Mutating a nanobody against a bacterial PfkB family carbohydrate kinase

This site on a bacterial PfkB family carbohydrate kinase posed a mixed chemical problem. Its loops presented hydrophobic side chains next to an acidic one, with polar and basic groups on nearby helices. Covering greasy surface is generally favorable, but any polar group that loses its water in the process needs a new partner.

Target sequence: MKVLNVGSLNIDHTYQLERIVAPGETITSKQMSVYAGGKGLNQSIAIARAGIEVYHAGKIGIDGQFLIELCNDSGVNSTFIETGVIPTGNAIIQVTSQGQNSIILYPGANRSLDKAWMTKF

Starting nanobody: QVQLQESGGGLVQAGGSLRLSCAASGNTSSIETMGWYRQAPGKEREFVAGIFGFITAYADSVKGRFTISRDNAKNTVYLQMNSLKPEDTAVYYCAADVRGPNDPYWGQGTQVTVSS

A model of the two together, with the target as the first chain:
């Protein structure tokens, strides 16, 4: 069985904090990490880990080439991931030790995943 | 306000080479990414190659044959096209992305024709 999964790919910048920053405040993070993200990409990886042949269709920027490498390493076929000059979608994620989070999203190349583009598949 | 000017297109026989240039002018300090797209008659515009800092990316159809490079002092990006095939025949467009909500800036394009 082959699956074509269409969806977002993100670069997630995750900051570990004591608390979510308030307006006008400056706080120091304990750690910053960069992860592959995006609801669409996470679904494709889960499908591949279940042993199902999966293709991911989506859009990234030049800054997102490591997401192609992750697909290859995870068994997700990246043939339908298009690269362009618009930056990869990205998130700034604040996470506290108490499990609170806040997320700022820049859709980037994901904003081009429209109905016209999807008719190719 | 960024303007892009392509040059270097032309007619070449299969197996030949061309080098495209794209010079940026105007508010060039805002440019994050530069790249090349192409559009053959009756087809959609497709990504060819791009450069962001030290990172480059290529369409699968051109990997190993095309090389993108950038001269930051001149705000110019180059596309070295080797081992050209008739399938490479297209109008080649330079594109530049800037920080902000706006769509990329586009050049007017330069024709590349590869004869058999």
């Amino acid at each position: 069985m082959k699956v074509l999964n269409v969806g977002s790919l993100n670069i997630d910048h995750t900051y570990q904090l004591e608390r979510i920053v308030a307006p006008g405040e400056t706080i120091t993070s304990k750690q910053m990490s960069v992860y592959a993200g995006g609801k669409g990409l996470n679904q494709s990886i889960a499908i591949a880990r279940a042993g199902i042949e999966v293709y991911h269709a989506g859009k990234i920027g030049i800054d997102g080439q490591f997401l192609i490498e992750l697909c290859n390493d995870s068994g997700v076929n990246s043939t339908f991931i298009e690269t362009g000059v618009i930056p990869t979608g990205n998130a700034i994620i604040q996470v506290t030790s108490q499990g609170q989070n806040s997320i700022i999203l820049y859709p980037g190349a994901n904003r081009s995943l429209d109905k016209a583009w999807m008719t190719k598949f | 306000q960024v303007q892009l000017q392509e040059s270097g297109g032309g007619l070449v026989q299969a197996g030949g080479s061309l080098r495209l240039s794209c010079a940026a002018s105007g508010n060039t300090s805002s440019i994050e990414t530069m790249g090349w797209y192409r559009q053959a008659p009756g087809k959609e515009r497709e990504f060819v190659a791009g450069i962001f800092g030290f990172i480059t990316a290529y369409a699968d159809s051109v990997k190993g044959r095309f090389t993108i490079s950038r001269d930051n002092a001149k705000n110019t990006v180059y596309l070295q096209m080797n081992s050209l095939k008739p399938e490479d025949t297209a109008v080649y467009y330079c594109a530049a992305d800037v920080r902000g909500p706006n769509d990329p800036y586009w050049g007017q394009g330069t024709q590349v024709t590869v004869s058999s």

All structures and binding outcomes here were predicted computationally and judged at the interface, and none was measured. Numbering is sequential along each chain and follows no antibody scheme. Each candidate was made from, and compared with, the best design so far, called the parent.

The first candidate carried I55V and T56V in CDR2, and its predicted association with the target was disfavored relative to the parent. Ile55 had rested against target Ile62, while Thr56 only grazed target Ile62 and Gln65. The mutations shortened one side chain and took the hydroxyl from the other, but the candidate could not be placed reliably, leaving the cause unclear.

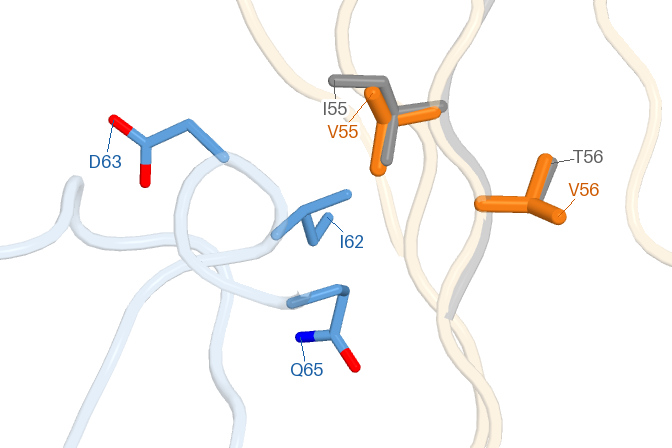
I55V and T56V are laid onto the parent's pose near target Ile62, Asp63 and Gln65, with old side chains gray, new ones orange and target residues blue. The close-ups each come from a single predicted structure, whose polar contacts are dashed; only those that persist from model to model count as bonds in the text.

As for A57R in CDR2 with D97F in CDR3, predicted binding suffered badly. Ala57 had sat against target Ile62 and Gln65, and Asp97 against target Val85. No dependable pose emerged. A long, charged arginine may have overfilled the alanine's space, though its effect could not be separated from the phenylalanine's.

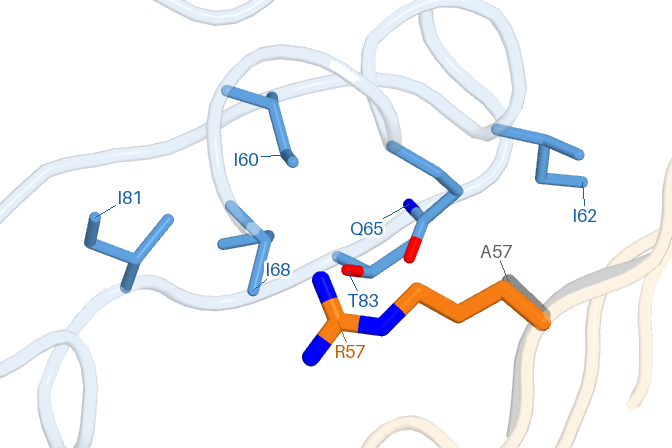
A57R is laid onto the parent's pose among target residues including Ile62, Gln65 and Thr83.

With G100N in CDR3, modelled binding weakened sharply. The backbone of Gly100 had hydrogen-bonded to target Tyr106. Asparagine has the same backbone groups, so its added side chain or narrower conformational range may have disturbed the loop, but the complex was too uncertain to tell.

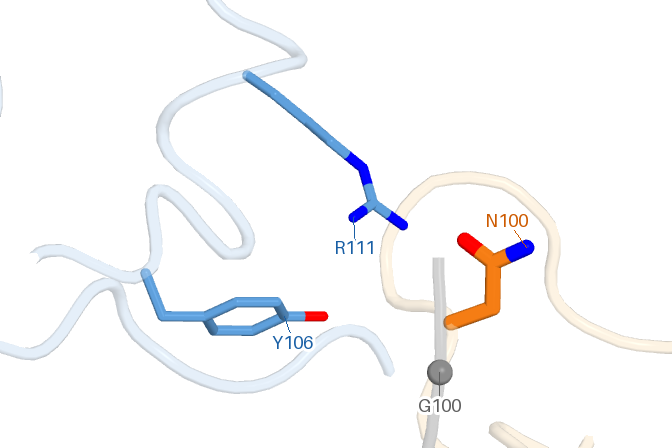
G100N is overlaid on the parent's pose beside target Tyr106 and Arg111.

Next came G35D in CDR1, and the verdict was a large predicted loss. Gly35 had lain just within reach of target Val85. No convincing complex was found, plausibly because aspartate put both bulk and a poorly solvated charge beside a hydrophobic side chain.

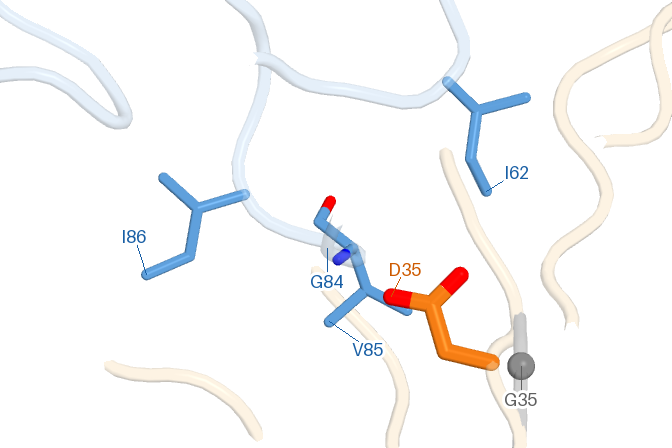
G35D is laid onto the parent's pose with target Ile62, Gly84, Val85 and Ile86.

For the candidate carrying T56R in CDR2 and D103G in CDR3, computed association was strongly disfavored. Thr56 had only skimmed target Ile62 and Gln65, as Asp103 had target Arg111. The pair made the binder more positive and possibly loosened CDR3, but such faint contacts, with no reliable new pose, did not explain the loss.

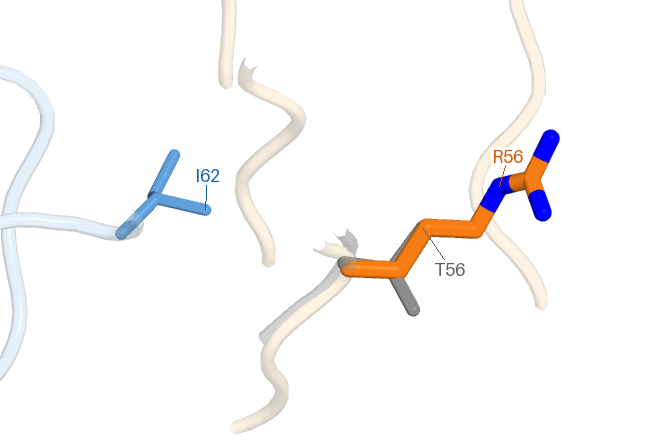
T56R is overlaid on the parent's pose near target Ile62.

In the case of G35L in CDR1, predicted binding suffered heavily, and the binder's placement was again uncertain. Leucine should have suited neighboring target Val85 chemically. Since a greasy and a charged replacement both fared poorly, lack of room was the simplest inference at Gly35.

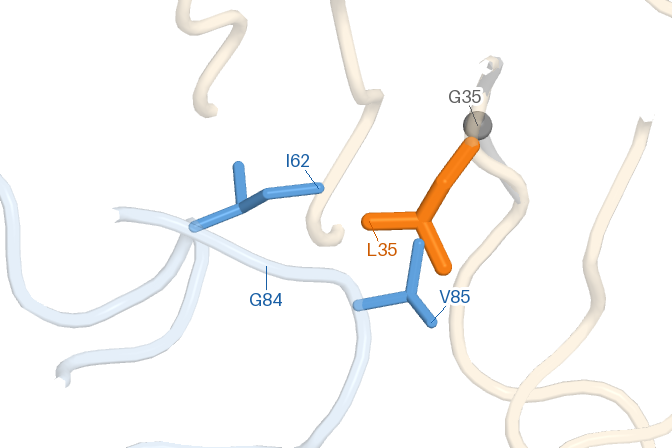
G35L is laid onto the parent's pose with target Ile62, Gly84 and Val85.

With A57T alone in CDR2, modelled binding weakened greatly. Threonine added a methyl and a hydroxyl where alanine had met target Ile62 and Gln65. The new contacts could not be trusted, but together with the arginine candidate, this suggested a space too tight for even modest growth.

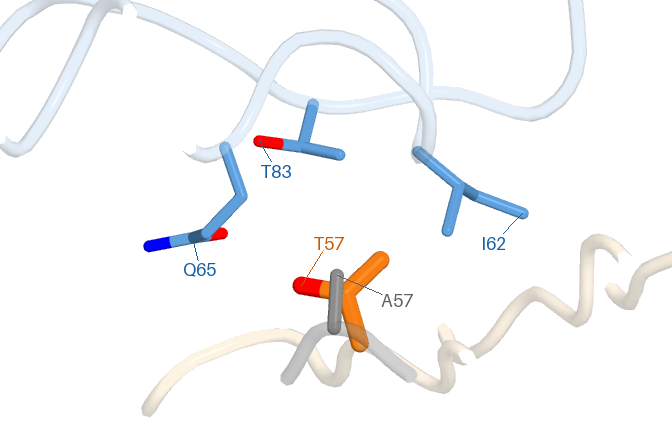
A57T is shown with target Ile62, Gln65 and Thr83.

The verdict on N102D in CDR3 was a large computed loss. Asn102 had brushed target Arg111, so an acid might have been expected to form a salt bridge. No credible pose resulted, and the one marginal contact offered no explanation.

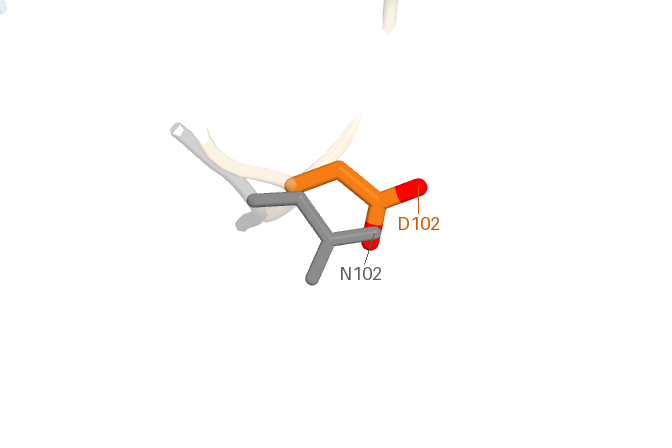
N102D is overlaid on the parent's pose, with no target residue close enough to draw.

For the binder carrying G50W in CDR2 and A95M in CDR3, predicted association was far less favorable than the parent's. Gly50 had just reached target Ile62, and Ala95 had nestled against target Val85. Both replacements were hydrophobic but much larger, and either could have held the surfaces apart. Their placement stayed unresolved.

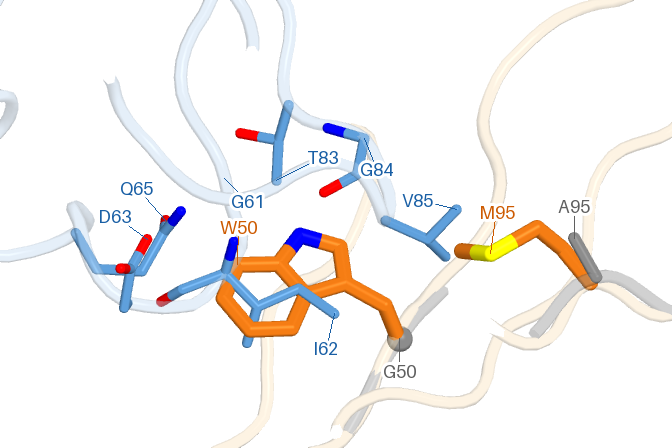
G50W and A95M are laid onto the parent's pose among target residues including Ile62, Gly84 and Val85.

As for F52M with T56I, both in CDR2, predicted binding improved. Met52 kept the phenylalanine's contacts with target Ile62 and Asp63, while Ile56 made no consistent target contact. Binder Ile55 gained contact with target Asp63, although Ala57 drew away from target Gln65 and Gly100 lost its hydrogen bond to target Tyr106. Flexible methionine may have fitted better than a rigid ring, or isoleucine may have steadied the local backbone. Neither was isolated, and both went forward in the new parent.

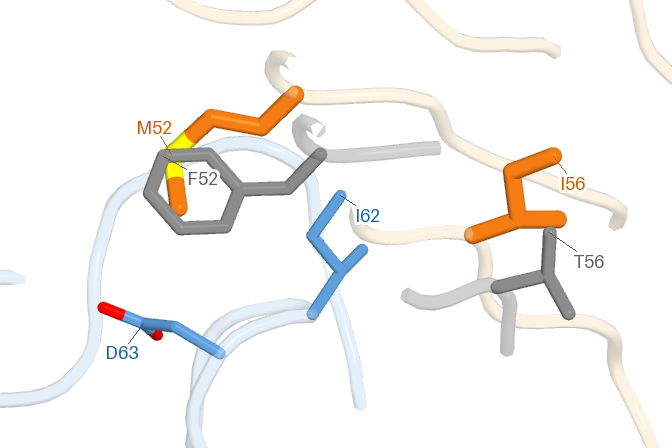
F52M and T56I are shown with target Ile62 and Asp63.

With T33M in CDR1 and A95I in CDR3, computed binding weakened severely. Thr33 and Ala95 had both lain against target Val85. Enlarging two sides of the hollow around that valine could have squeezed it out, though there was no trustworthy pose to confirm this.

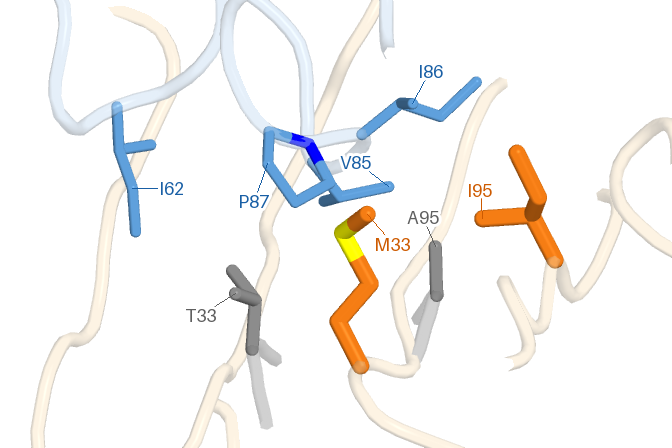
T33M and A95I are shown with target Ile62, Val85, Ile86 and Pro87.

E32Q in CDR1 followed, and the predicted verdict was neutral. Glu32 had made no lasting target contact, and Gln32 merely brushed target Pro87. The charge apparently mattered little at this edge of the site, and the parent kept its glutamate.

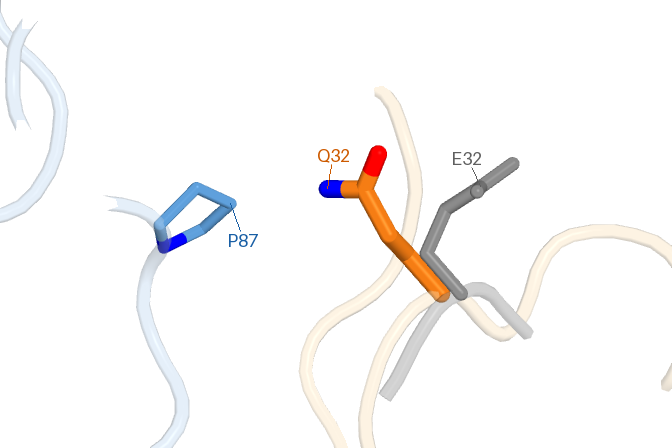
E32Q is shown beside target Pro87.

For the candidate with T33L in CDR1 and N102Y in CDR3, modelled association was strongly disfavored. Thr33 had leaned on target Val85, and Asn102 had lightly touched target Arg111. Leucine added bulk and removed a hydroxyl, while tyrosine put a large ring into the loop. Without a settled pose, either remained a possible cause.

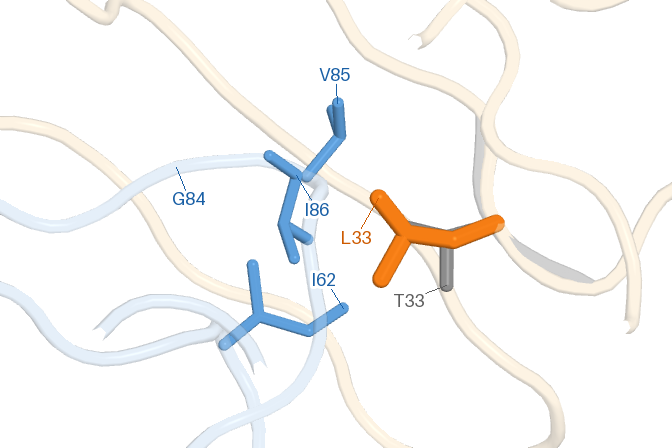
T33L is overlaid on the parent's pose with target Ile62, Gly84, Val85 and Ile86.

When A95V and P104I were combined in CDR3, predicted binding suffered. Val95 still met target Val85, as alanine had. Pro104, however, had covered both target Val85 and Ile86, whereas Ile104 reached only Ile86. The cost could have come from that lost contact, from giving up proline's rigidity, or from crowding at position 95.

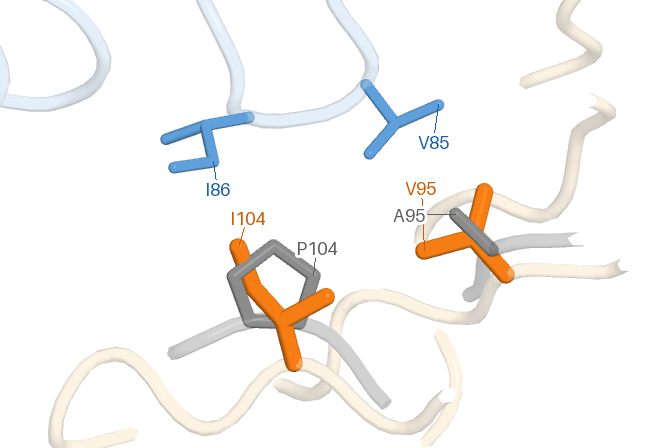
P104I and A95V are shown with target Val85 and Ile86.

With T33L in CDR1 and D97Q in CDR3, computed binding fell steeply, and no reliable arrangement emerged. In the parent, Thr33 contacted target Val85, and Asp97 contacted target Val85 and Ile86. Every candidate with a larger residue at position 33 had now done poorly, which suggested crowding, although each had carried a second mutation.

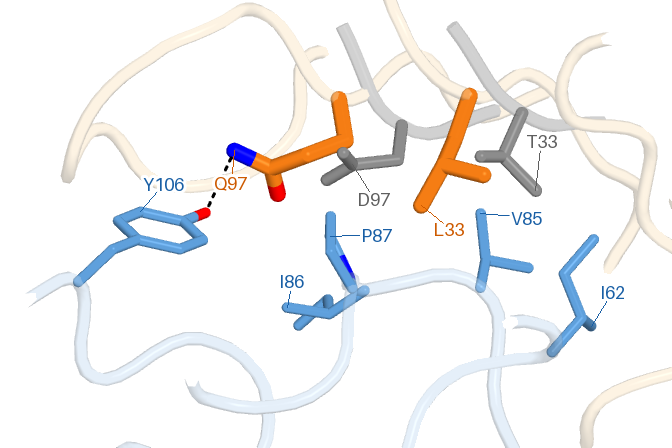
T33L and D97Q are shown among target residues including Val85, Ile86 and Pro87.

The verdict on G50R in CDR2 with D103E in CDR3 was a large predicted loss. Gly50 had been in slight contact with target Ile62, as had Asp103 with target Arg111. A bulky cation beside isoleucine seemed more disruptive than an acid lengthened by one carbon, but the uncertain complex could not establish that.

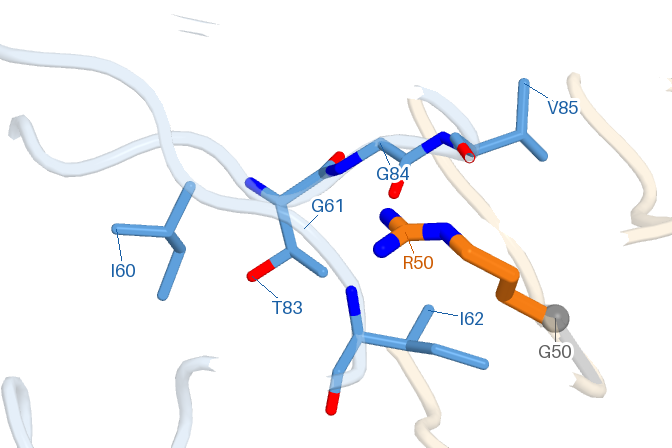
G50R is laid onto the parent's pose among target residues including Ile62, Thr83 and Val85.

For the binder carrying I55K in CDR2, predicted association was favored over the parent. Ile55 had touched target Ile62 and Asp63, whereas Lys55 lay against Asp63 alone, and binder Ala57 regained contact with target Gln65. A positive side chain near the target's carboxylate plausibly outweighed the lost hydrophobic contact, although no salt bridge was identified. This candidate became the parent.

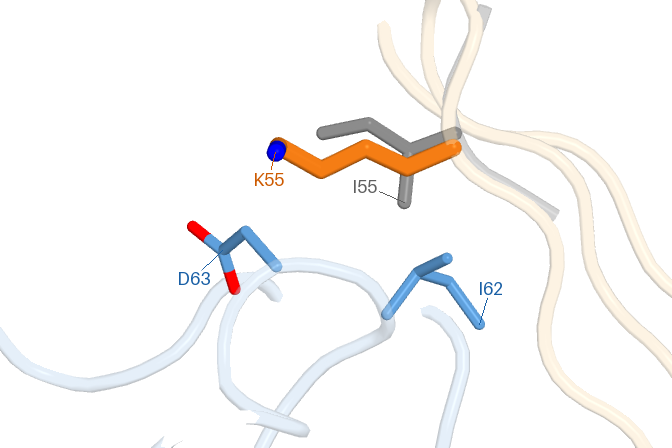
I55K is shown with target Ile62 and Asp63.

As for G50L in CDR2 with D97P in CDR3, modelled binding suffered greatly and the pose became doubtful. Gly50 had bordered target Ile62, and Asp97 had rested on target Val85 and Ile86. Leucine may have lacked room, as suspected for tryptophan and arginine there, but proline could also have distorted the CDR3 backbone.

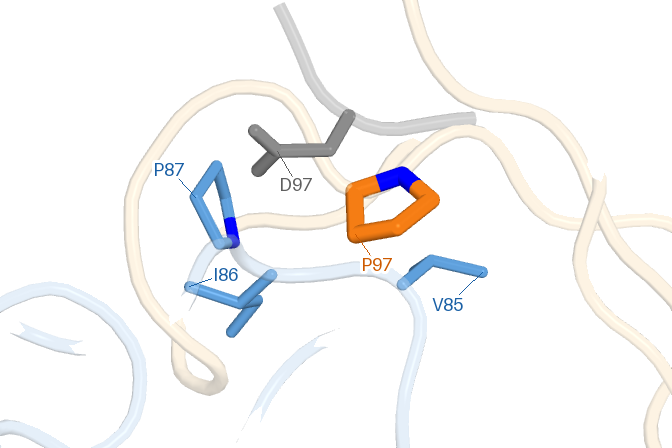
D97P is overlaid on the parent's pose with target Val85, Ile86 and Pro87.

With T33S in CDR1 and D97H in CDR3, predicted binding improved. In this parent, Thr33 both pressed against target Val85 and hydrogen-bonded to its backbone. Ser33 gave up the packing but kept the bond. His97 retained the aspartate's contacts with target Val85 and Ile86 and extended to Pro87. The smaller serine may have eased the fit while the imidazole covered more of the target loop, but neither was tested alone. Both were kept.

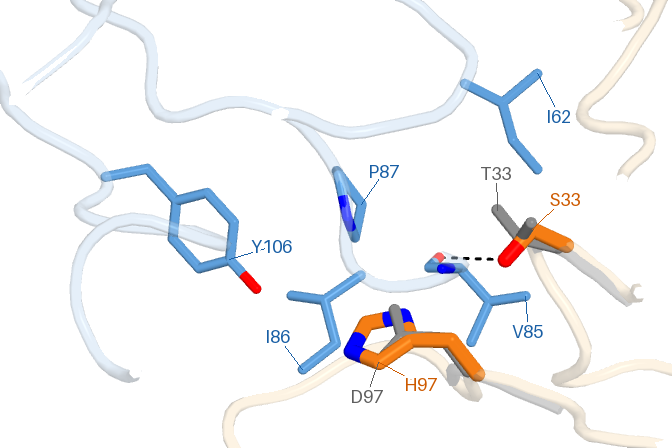
D97H and T33S are shown among target residues including Val85, Ile86 and Pro87.

The best design overall therefore carried T33S, F52M, I55K, T56I and D97H. It was predicted to bind far better than the starting nanobody, and its interface was modelled with confidence.

Final sequence: QVQLQESGGGLVQAGGSLRLSCAASGNTSSIESMGWYRQAPGKEREFVAGIMGFKIAYADSVKGRFTISRDNAKNTVYLQMNSLKPEDTAVYYCAAHVRGPNDPYWGQGTQVTVSS

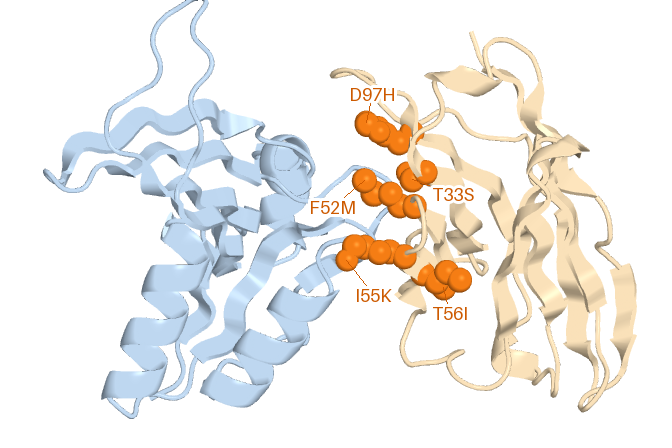
The whole final complex is shown with the target pale blue, the binder pale orange and the side chains that differ from the start as orange spheres.

Taken together, the predictions favored a binder that fitted closely around target Ile62 and Val85. Binder Phe47, Met52 and Ala57 surrounded the isoleucine, while Tyr37, Ala95, His97 and Pro104 enclosed the valine, whose backbone hydrogen-bonded to binder Ser33 and Tyr37. Around these, binder Glu44 formed a salt bridge with target Lys120, and the backbones of binder Gly100 and Pro101 hydrogen-bonded to target Tyr106 and Arg111, respectively. Framework residues Tyr37, Glu44 and Phe47 were never varied, so their value was inferred from contacts alone.

The favored binder side chains were a small hydroxyl-bearing one at 33, a flexible hydrophobe at 52, lysine at 55 beside the target's acid, and histidine at 97, with isoleucine at 56 accompanying them. Only the lysine's benefit was isolated. The predictions argued against replacing Gly35, Ala57, Gly100 or Asn102 with the residues tried and, on the weaker evidence of paired mutations, against enlarging positions 33, 50 and 95 or giving up Pro104. Above all, they favored keeping small residues small where they faced the target's hydrophobic side chains, even when a larger, greasier one looked like a chemical match.